MinC, here from Rhodospirillales and possibly just one domain of it, is a protein that helps bacteria position their division septum. The site in question lay mostly on its strands, where tyrosines and aliphatic side chains mixed with charged ones, and extended into nearby loops.

Target sequence: MPAAEPAPAATPPDFRGSGRNAMLVTQPVRSGSRIYAEGADLIIIGTVSSGAEVIADGNIHVYGALRGRAVAGANENPEARIFAMNFDPELIAIAGLYAVREGLHGAPIGRAVQARLDGDALHFEKL

Starting nanobody (VHH): EVQLLESGGGLVQPGGSLRLSCAASGFNFKIYYMSWVRQAPGKGPEWVSAIDPITGTADYADSVKGRFTISRDNSKNTLYLQMNSLRAEDTAVYYCAKSDSPNPYDVDYRGQGTLVTVSS

Computed backbone of the complex, before any changes:
């Protein structure tokens, strides 16, 4: 009698990701300043002031208040996200899609938030 | 290395038009404020126009508003200035400029310039 063929093993989820550099900024980003993390995520320990701009090809993490402009996925990466502990930006952009303060109607202003792109729209969720 | 190369200048009669181009390389063009600055003979630099890289919003000096149009083509890494209704006082070397800050009036890099002469 031929043996029953064993069922193929279920493939486990692949939780491995590609490595990505991160630029760490441990001081406030003041009005009139601009930071660009080329080819990298940007991690900010501090405030991004009104009139400042922070840009990354990858994700942006603001462990502090985000009051200025934040631009993630700047080299056409729609999977990039922006995280802020106190979300009050002048502008959010991911992969070329942007919203200014007047367009942030449903966003939880002043709260911990993630911003992400879902199709043609920016979505804002409490953390 | 940041490179900015202006072209399209020349001699034109008053009331005429010219289109300036600026080829950019050595940086991620699409995320930077780009601007035009001009310098007439014997005078200091004068900011002309800038374009917000994220929103596409353009701003102009009062002296050129309504006559000049700034634009950019990110697929070609090229900045443009369409100049209409030219006047003698528009005679200047026109420079393409890049700002490293969110301030459109800052000029951190500029090209060699292209000469525009408006003369009968």
């Amino acid at each position: 009698m031929p043996a029953a063929e064993p069922a193929p093993a279920a493939t486990p989820p692949d939780f491995r990701g590609s490595g990505r550099n991160a630029m760490l900024v441990t001081q406030p980003v003041r009005s009139g300043s601009r930071i660009y993390a080329e080819g990298a995520d940007l991690i900010i320990i501090g405030t991004v002031s009104s009139g400042a701009e922070v840009i990354a090809d990858g994700n942006i993490h603001v462990y502090g208040a985000l009051r200025g402009r934040a631009v993630a996925g700047a080299n056409e990466n729609p999977e990039a996200r922006i995280f802020a502990m106190n979300f009050d930006p002048e502008l959010i952009a991911i992969a070329g899609l942007y919203a200014v303060r007047e367009g942030l109607h449903g966003a939880p202003i002043g709260r911990a938030v993630q911003a992400r792109l879902d199709g043609d729209a920016l979505h804002f969720e409490k953390l | 290395e940041v490179q900015l190369l202006e072209s399209g200048g020349g001699l034109v009669q008053p009331g005429g038009s010219l289109r300036l181009s600026c080829a950019a390389s050595g940086f991620n063009f699409k995320i930077y404020y780009m601007s035009w600055v001009r310098q007439a003979p014997g005078k200091g630099p004068e900011w002309v126009s800038a374009i917000d890289p994220i929103t596409g919003t353009a701003d102009y000096a009062d002296s050129v508003k309504g006559r000049f149009t700034i634009s950019r083509d990110n697929s070609k890494n090229t900045l443009y200035l369409q100049m209409n209704s030219l006047r003698a006082e528009d005679t200047a070397v026109y420079y393409c400029a890049k700002s490293d800050s969110p301030n459109p009036y800052d000029v951190d890099y500029r090209g060699q310039g292209t000469l525009v002469t408006v003369s009968s």

All structures and binding changes described here were computed, and none was measured. Residues are numbered sequentially along each chain, not by an antibody scheme. Each step mutated the best design so far, called the reference, and was compared with it.

The first step, p.Thr55Gly in CDR2, was predicted to impair binding severely. The binder's Thr55 had rested against target Tyr98, and the variant could not be placed reliably on MinC. Glycine removes the side chain and loosens the backbone, and either effect may have unsettled the loop.

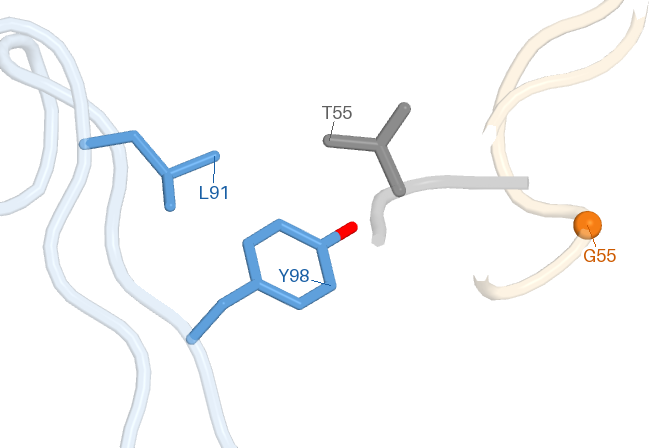
The p.Thr55Gly variant laid onto the reference pose near target Leu91 and Tyr98, with the old residue gray, the new one orange and target residues blue. The close-ups each come from a single predicted structure, whose polar contacts are dashed; the text goes by what most predictions agree on, which may be fewer bonds.

In CDR3, p.Ser101Asp was computed to be unfavorable. Serine and aspartate alike only grazed target Gly32 and Arg34, and binder Tyr33 even gained a hydrogen bond to target Arg69. The contacts did not explain the decline.

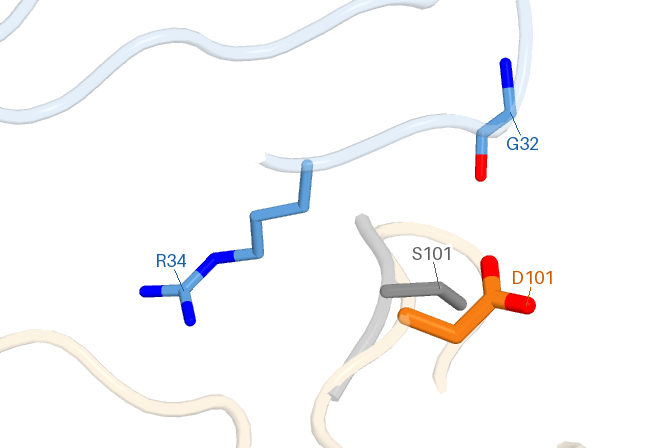
The p.Ser101Asp mutation beside target Gly32 and Arg34.

With p.Asn28Ile in CDR1 and p.Asp52Pro in CDR2, predicted affinity decreased sharply. Binder Asn28 had hydrogen-bonded to target Tyr36, while Asp52 had formed a salt bridge with target Arg69. Neither replacement can make those polar interactions, and no dependable binding mode emerged, though either mutation could have been responsible.

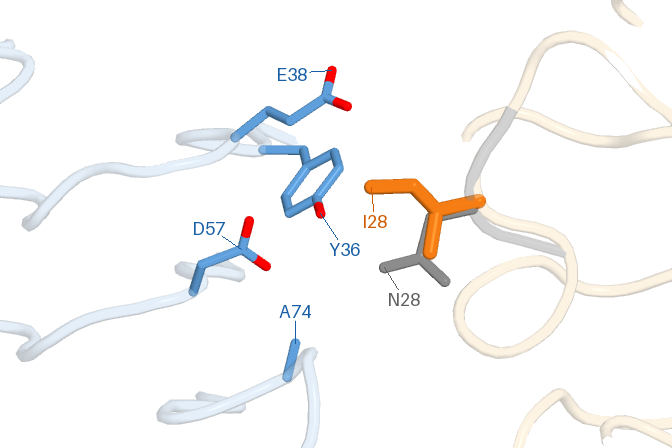
The p.Asn28Ile mutation overlaid on the reference pose, with target Tyr36, Glu38, Asp57 and Ala74.

The combination of p.Asn28Thr, p.Lys30Asn, p.Tyr32Leu and p.Thr55Asp was predicted to be strongly deleterious. The original residues had supplied, respectively, a hydrogen bond to target Tyr36, a salt bridge to Glu76, a hydrogen bond and packing with Arg34, and packing against Tyr98. With all of them altered, the nanobody's placement became uncertain, and no single cause could be picked out.

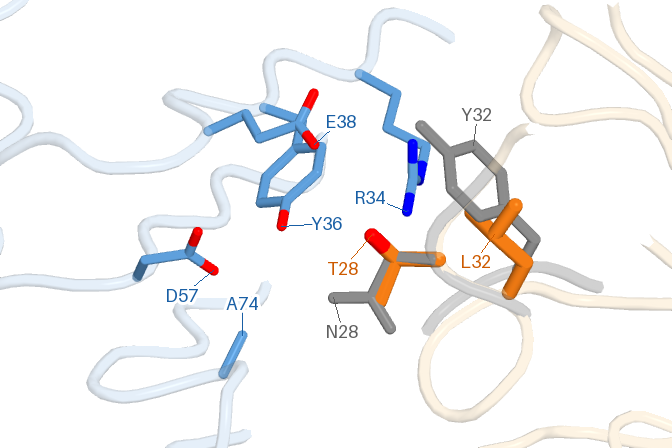
The p.Tyr32Leu and p.Asn28Thr mutations laid onto the reference pose near target Arg34, Tyr36 and Ala74.

In CDR1, p.Ile31Val was predicted to improve binding, and the variant became the reference. Valine kept the backbone hydrogen bond to target Arg34 and the packing against Tyr36 and Ile55. Binder Tyr32 gained contact with target Tyr36, while binder Pro102 lost contact with target Glu53. The smaller branched side chain may have let CDR1 settle more comfortably against the strands.

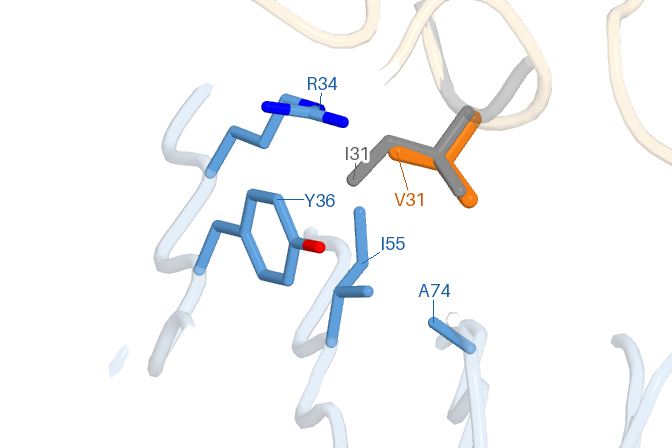
The p.Ile31Val mutation among target Arg34, Tyr36, Ile55 and Ala74.

After p.Asp52Glu and p.Ile54Ala, the modelled interaction got much weaker, with no trustworthy arrangement of the complex. Binder Ile54 had covered a hydrophobic patch formed by target Val71, Leu91 and Tyr98, which alanine was probably too small to fill. Glutamate preserved the charge of Asp52, but its extra length may have disturbed the salt bridge to target Arg69.

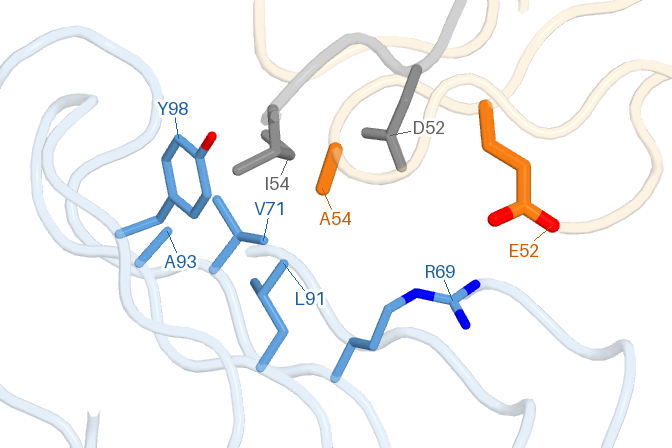
The p.Ile54Ala and p.Asp52Glu mutations with target Arg69, Val71, Leu91 and Tyr98.

On its own, p.Tyr32Leu was computed to be highly unfavorable. Leucine still leaned on target Arg34, but lost the tyrosine's hydrogen bond to it and the contact with target Tyr36. A flat aromatic ring can lie against both an arginine and another ring, which leucine probably imitated poorly.

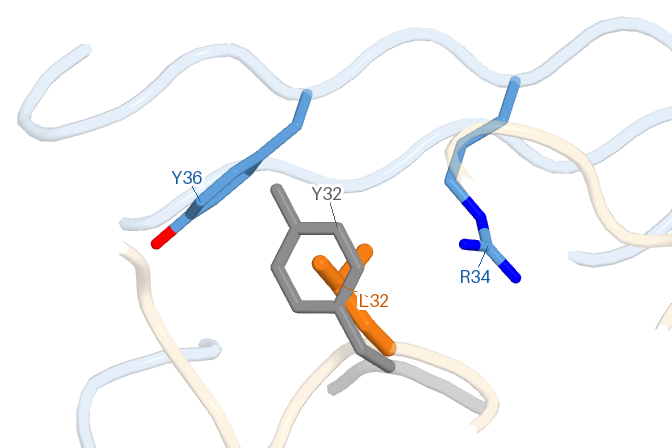
The p.Tyr32Leu mutation next to target Arg34 and Tyr36.

The next step, p.Lys30Arg, was predicted to be neutral, so the reference stayed. In that reference, binder Lys30 lay against target Glu76; arginine kept the contact and added a salt bridge. Such charge pairs compete with water, which may be why this one brought no clear benefit.

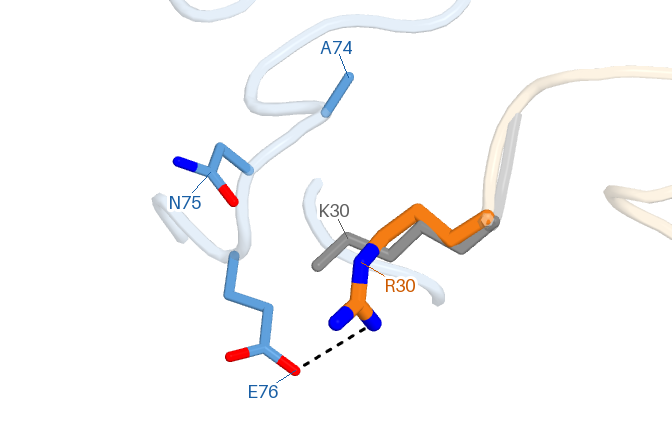
The p.Lys30Arg mutation by target Ala74, Asn75 and Glu76.

Tried again, now alongside Val31, p.Ser101Asp was predicted to impair binding greatly. The serine had only brushed target Gly32 and Arg34, yet the variant had no convincing position on MinC. Aspartate had thus fared poorly in both backgrounds despite the nearby arginine, for reasons the contacts left open.

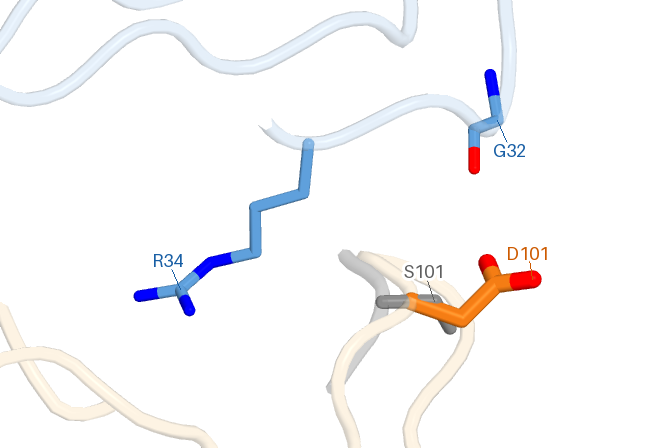
The p.Ser101Asp mutation in the Val31 background, with target Gly32 and Arg34.

When p.Asn28Gln, p.Val31Ala, p.Tyr33Phe and p.Pro102Leu came together, predicted affinity decreased steeply. Binder Asn28 and Val31 had both engaged target Tyr36, Tyr33 had skimmed target Arg69, and Pro102 had sat against target Gly32 and Ser33. The new complex was too uncertain to interpret, although lengthening one Tyr36 partner while shrinking another could plausibly have spoiled the fit.

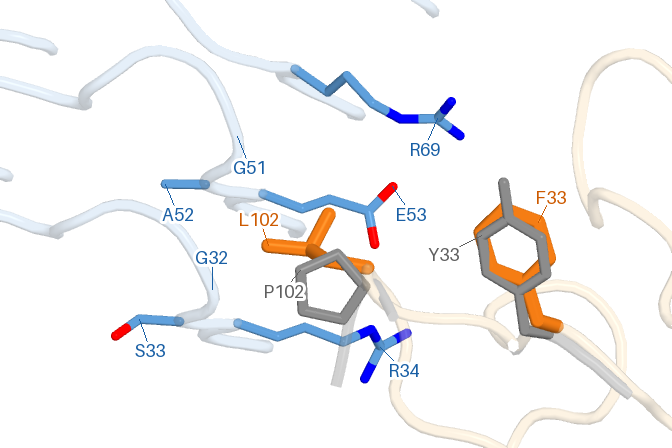
The p.Pro102Leu and p.Tyr33Phe mutations overlaid on the reference pose near target Gly32, Ser33, Glu53 and Arg69.

The neighboring mutations p.Tyr32Ile and p.Tyr33Phe were predicted to be deleterious. Ile32 hardly reached target Arg34 and no longer met Tyr36, and binder Val31 lost its backbone hydrogen bond to Arg34. New packing of binder Phe33 against target Arg69, and of binder Pro102 against target Glu53, did not compensate. This fitted a preference for a ring at position 32, without isolating it.

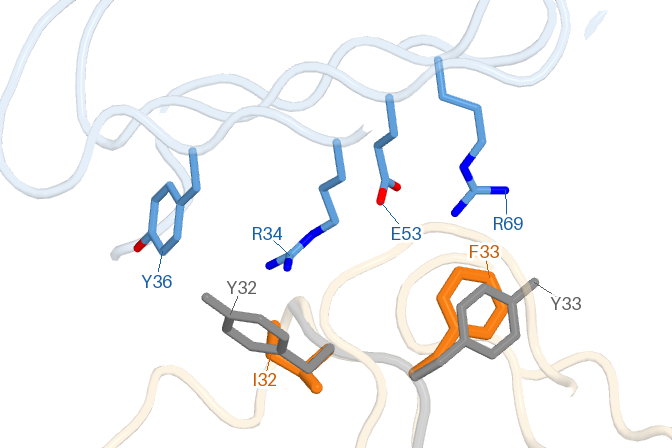
The p.Tyr32Ile and p.Tyr33Phe mutations with target Arg34, Tyr36, Glu53 and Arg69.

Together, p.Lys30Asn and p.Ser101Thr were predicted to be beneficial, and both entered the reference. Asn30 made only faint contact with target Glu76, where lysine had packed, and Thr101 stayed as marginal to target Gly32 and Arg34 as serine had been. The contacts offered no explanation for the gain, and neither mutation could be credited alone.

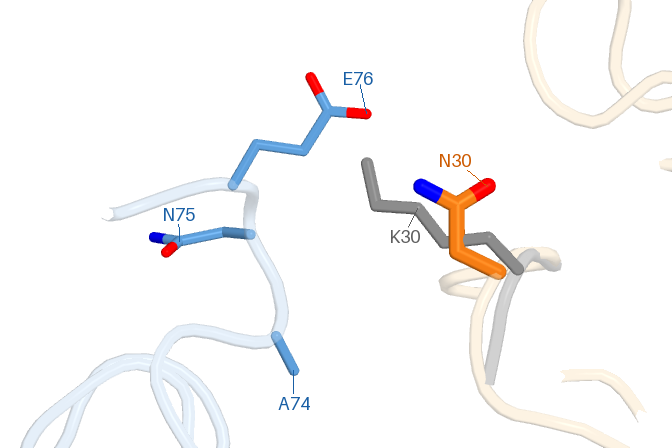
The p.Lys30Asn mutation beside target Ala74, Asn75 and Glu76.

With p.Pro102Val in CDR3, predicted affinity was about unchanged, and the reference was retained. Proline had touched target Gly32, Ser33 and Arg34, whereas valine kept only Gly32. Binder Tyr32 also lost its hydrogen bond to Arg34, suggesting that this bond mattered less than the ring's packing.

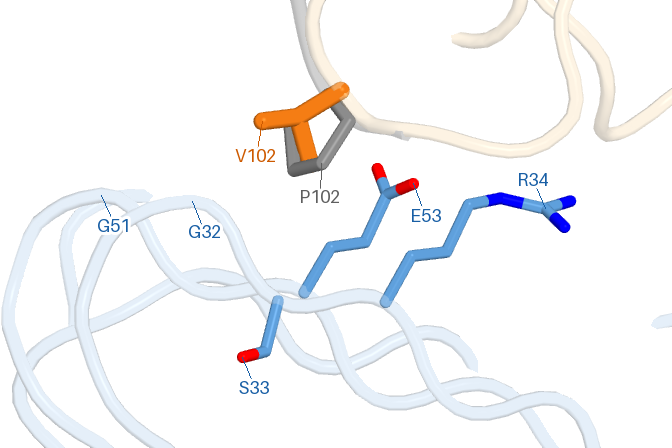
The p.Pro102Val mutation near target Gly32, Ser33, Arg34 and Glu53.

The set p.Asn30Lys, p.Val31Ile, p.Thr101Ser and p.Val107Ile made the modelled interaction weaker. Binder Lys30 formed a hydrogen bond to target Asn75 and a salt bridge to Glu76, and binder Asp100 gained a salt bridge to target Arg34. However, binder Asn28 lost a hydrogen bond to the backbone of target Ala74, and Tyr32 parted from target Tyr36. Position 107 had no lasting contact either way. Since this step reversed the accepted mutations, it hinted that the seating of CDR1 counted for more than extra charge pairs.

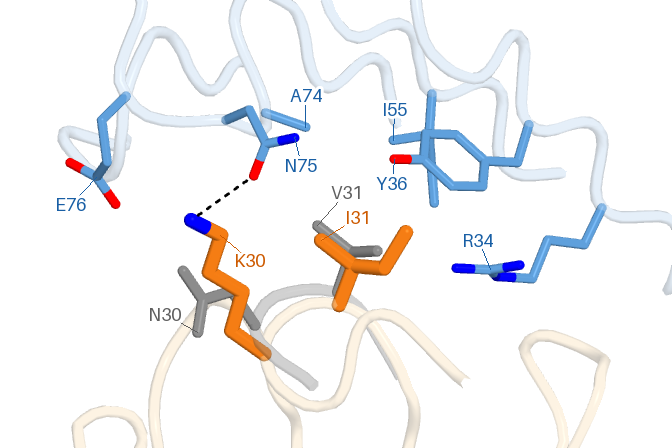
The p.Val31Ile and p.Asn30Lys mutations with target Arg34, Tyr36, Ile55, Asn75 and Glu76.

Within CDR3, p.Thr101Gly, p.Pro102Val, p.Tyr105Arg and p.Asp108Gly were jointly computed to be favorable, giving a new reference. Gly101 just brushed target Arg34, Val102 touched only target Gly32, and binder Tyr32 again lost its hydrogen bond. Positions 105 and 108 made no consistent contact before or after. Loop shape or a more positive charge may have helped, but the contacts did not account for the gain. Because p.Pro102Val alone had been neutral, the other mutations were probably involved.

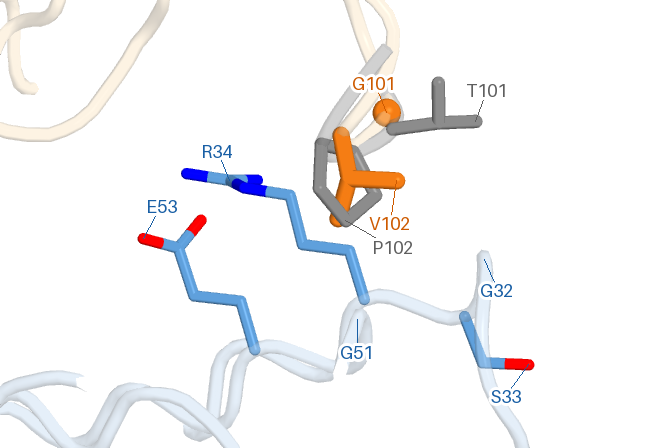
The p.Pro102Val and p.Thr101Gly mutations near target Gly32, Ser33, Arg34 and Glu53.

That variant was the best overall, with a confidently modelled interface and far better predicted binding than the start. It carried p.Lys30Asn, p.Ile31Val, p.Ser101Gly, p.Pro102Val, p.Tyr105Arg and p.Asp108Gly.

Final sequence: EVQLLESGGGLVQPGGSLRLSCAASGFNFNVYYMSWVRQAPGKGPEWVSAIDPITGTADYADSVKGRFTISRDNSKNTLYLQMNSLRAEDTAVYYCAKSDGVNPRDVGYRGQGTLVTVSS

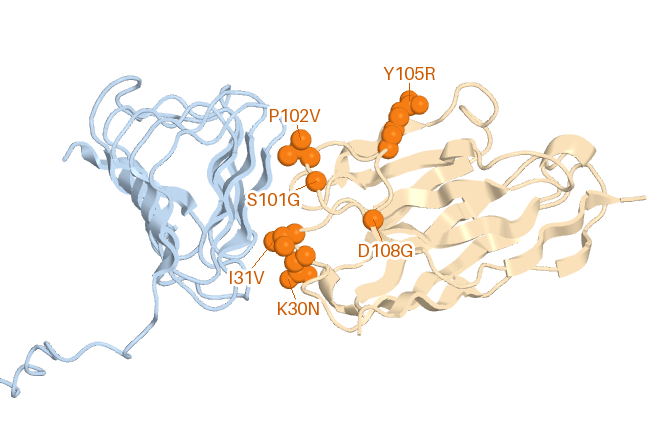
The final complex, with MinC pale blue, the nanobody pale orange and side chains that differ from the start as orange spheres.

For this face of MinC, the predictions favored an interface carried by CDR1 and CDR2. In CDR1, that meant asparagine at 28 to hydrogen-bond with target Tyr36 and the Ala74 backbone, a compact valine at 31 against target Tyr36 and Ile55, and tyrosine at 32 spanning target Arg34 and Tyr36. In CDR2, it meant aspartate at 52 paired with target Arg69, a bulky hydrophobic isoleucine at 54 over target Val71, Leu91 and Tyr98, and threonine at 55 against that same tyrosine. The evidence for positions 28, 52 and 54 was less direct, since they were only ever mutated in combinations.

There was more freedom at binder position 30, which needed no salt bridge, and at 102, which accepted proline or valine. The predictions argued against an aliphatic replacement at 32, glycine at 55 and aspartate at 101, where small uncharged residues were tolerated. Overall, they favored preserving close packing around the target's tyrosines over adding more salt bridges.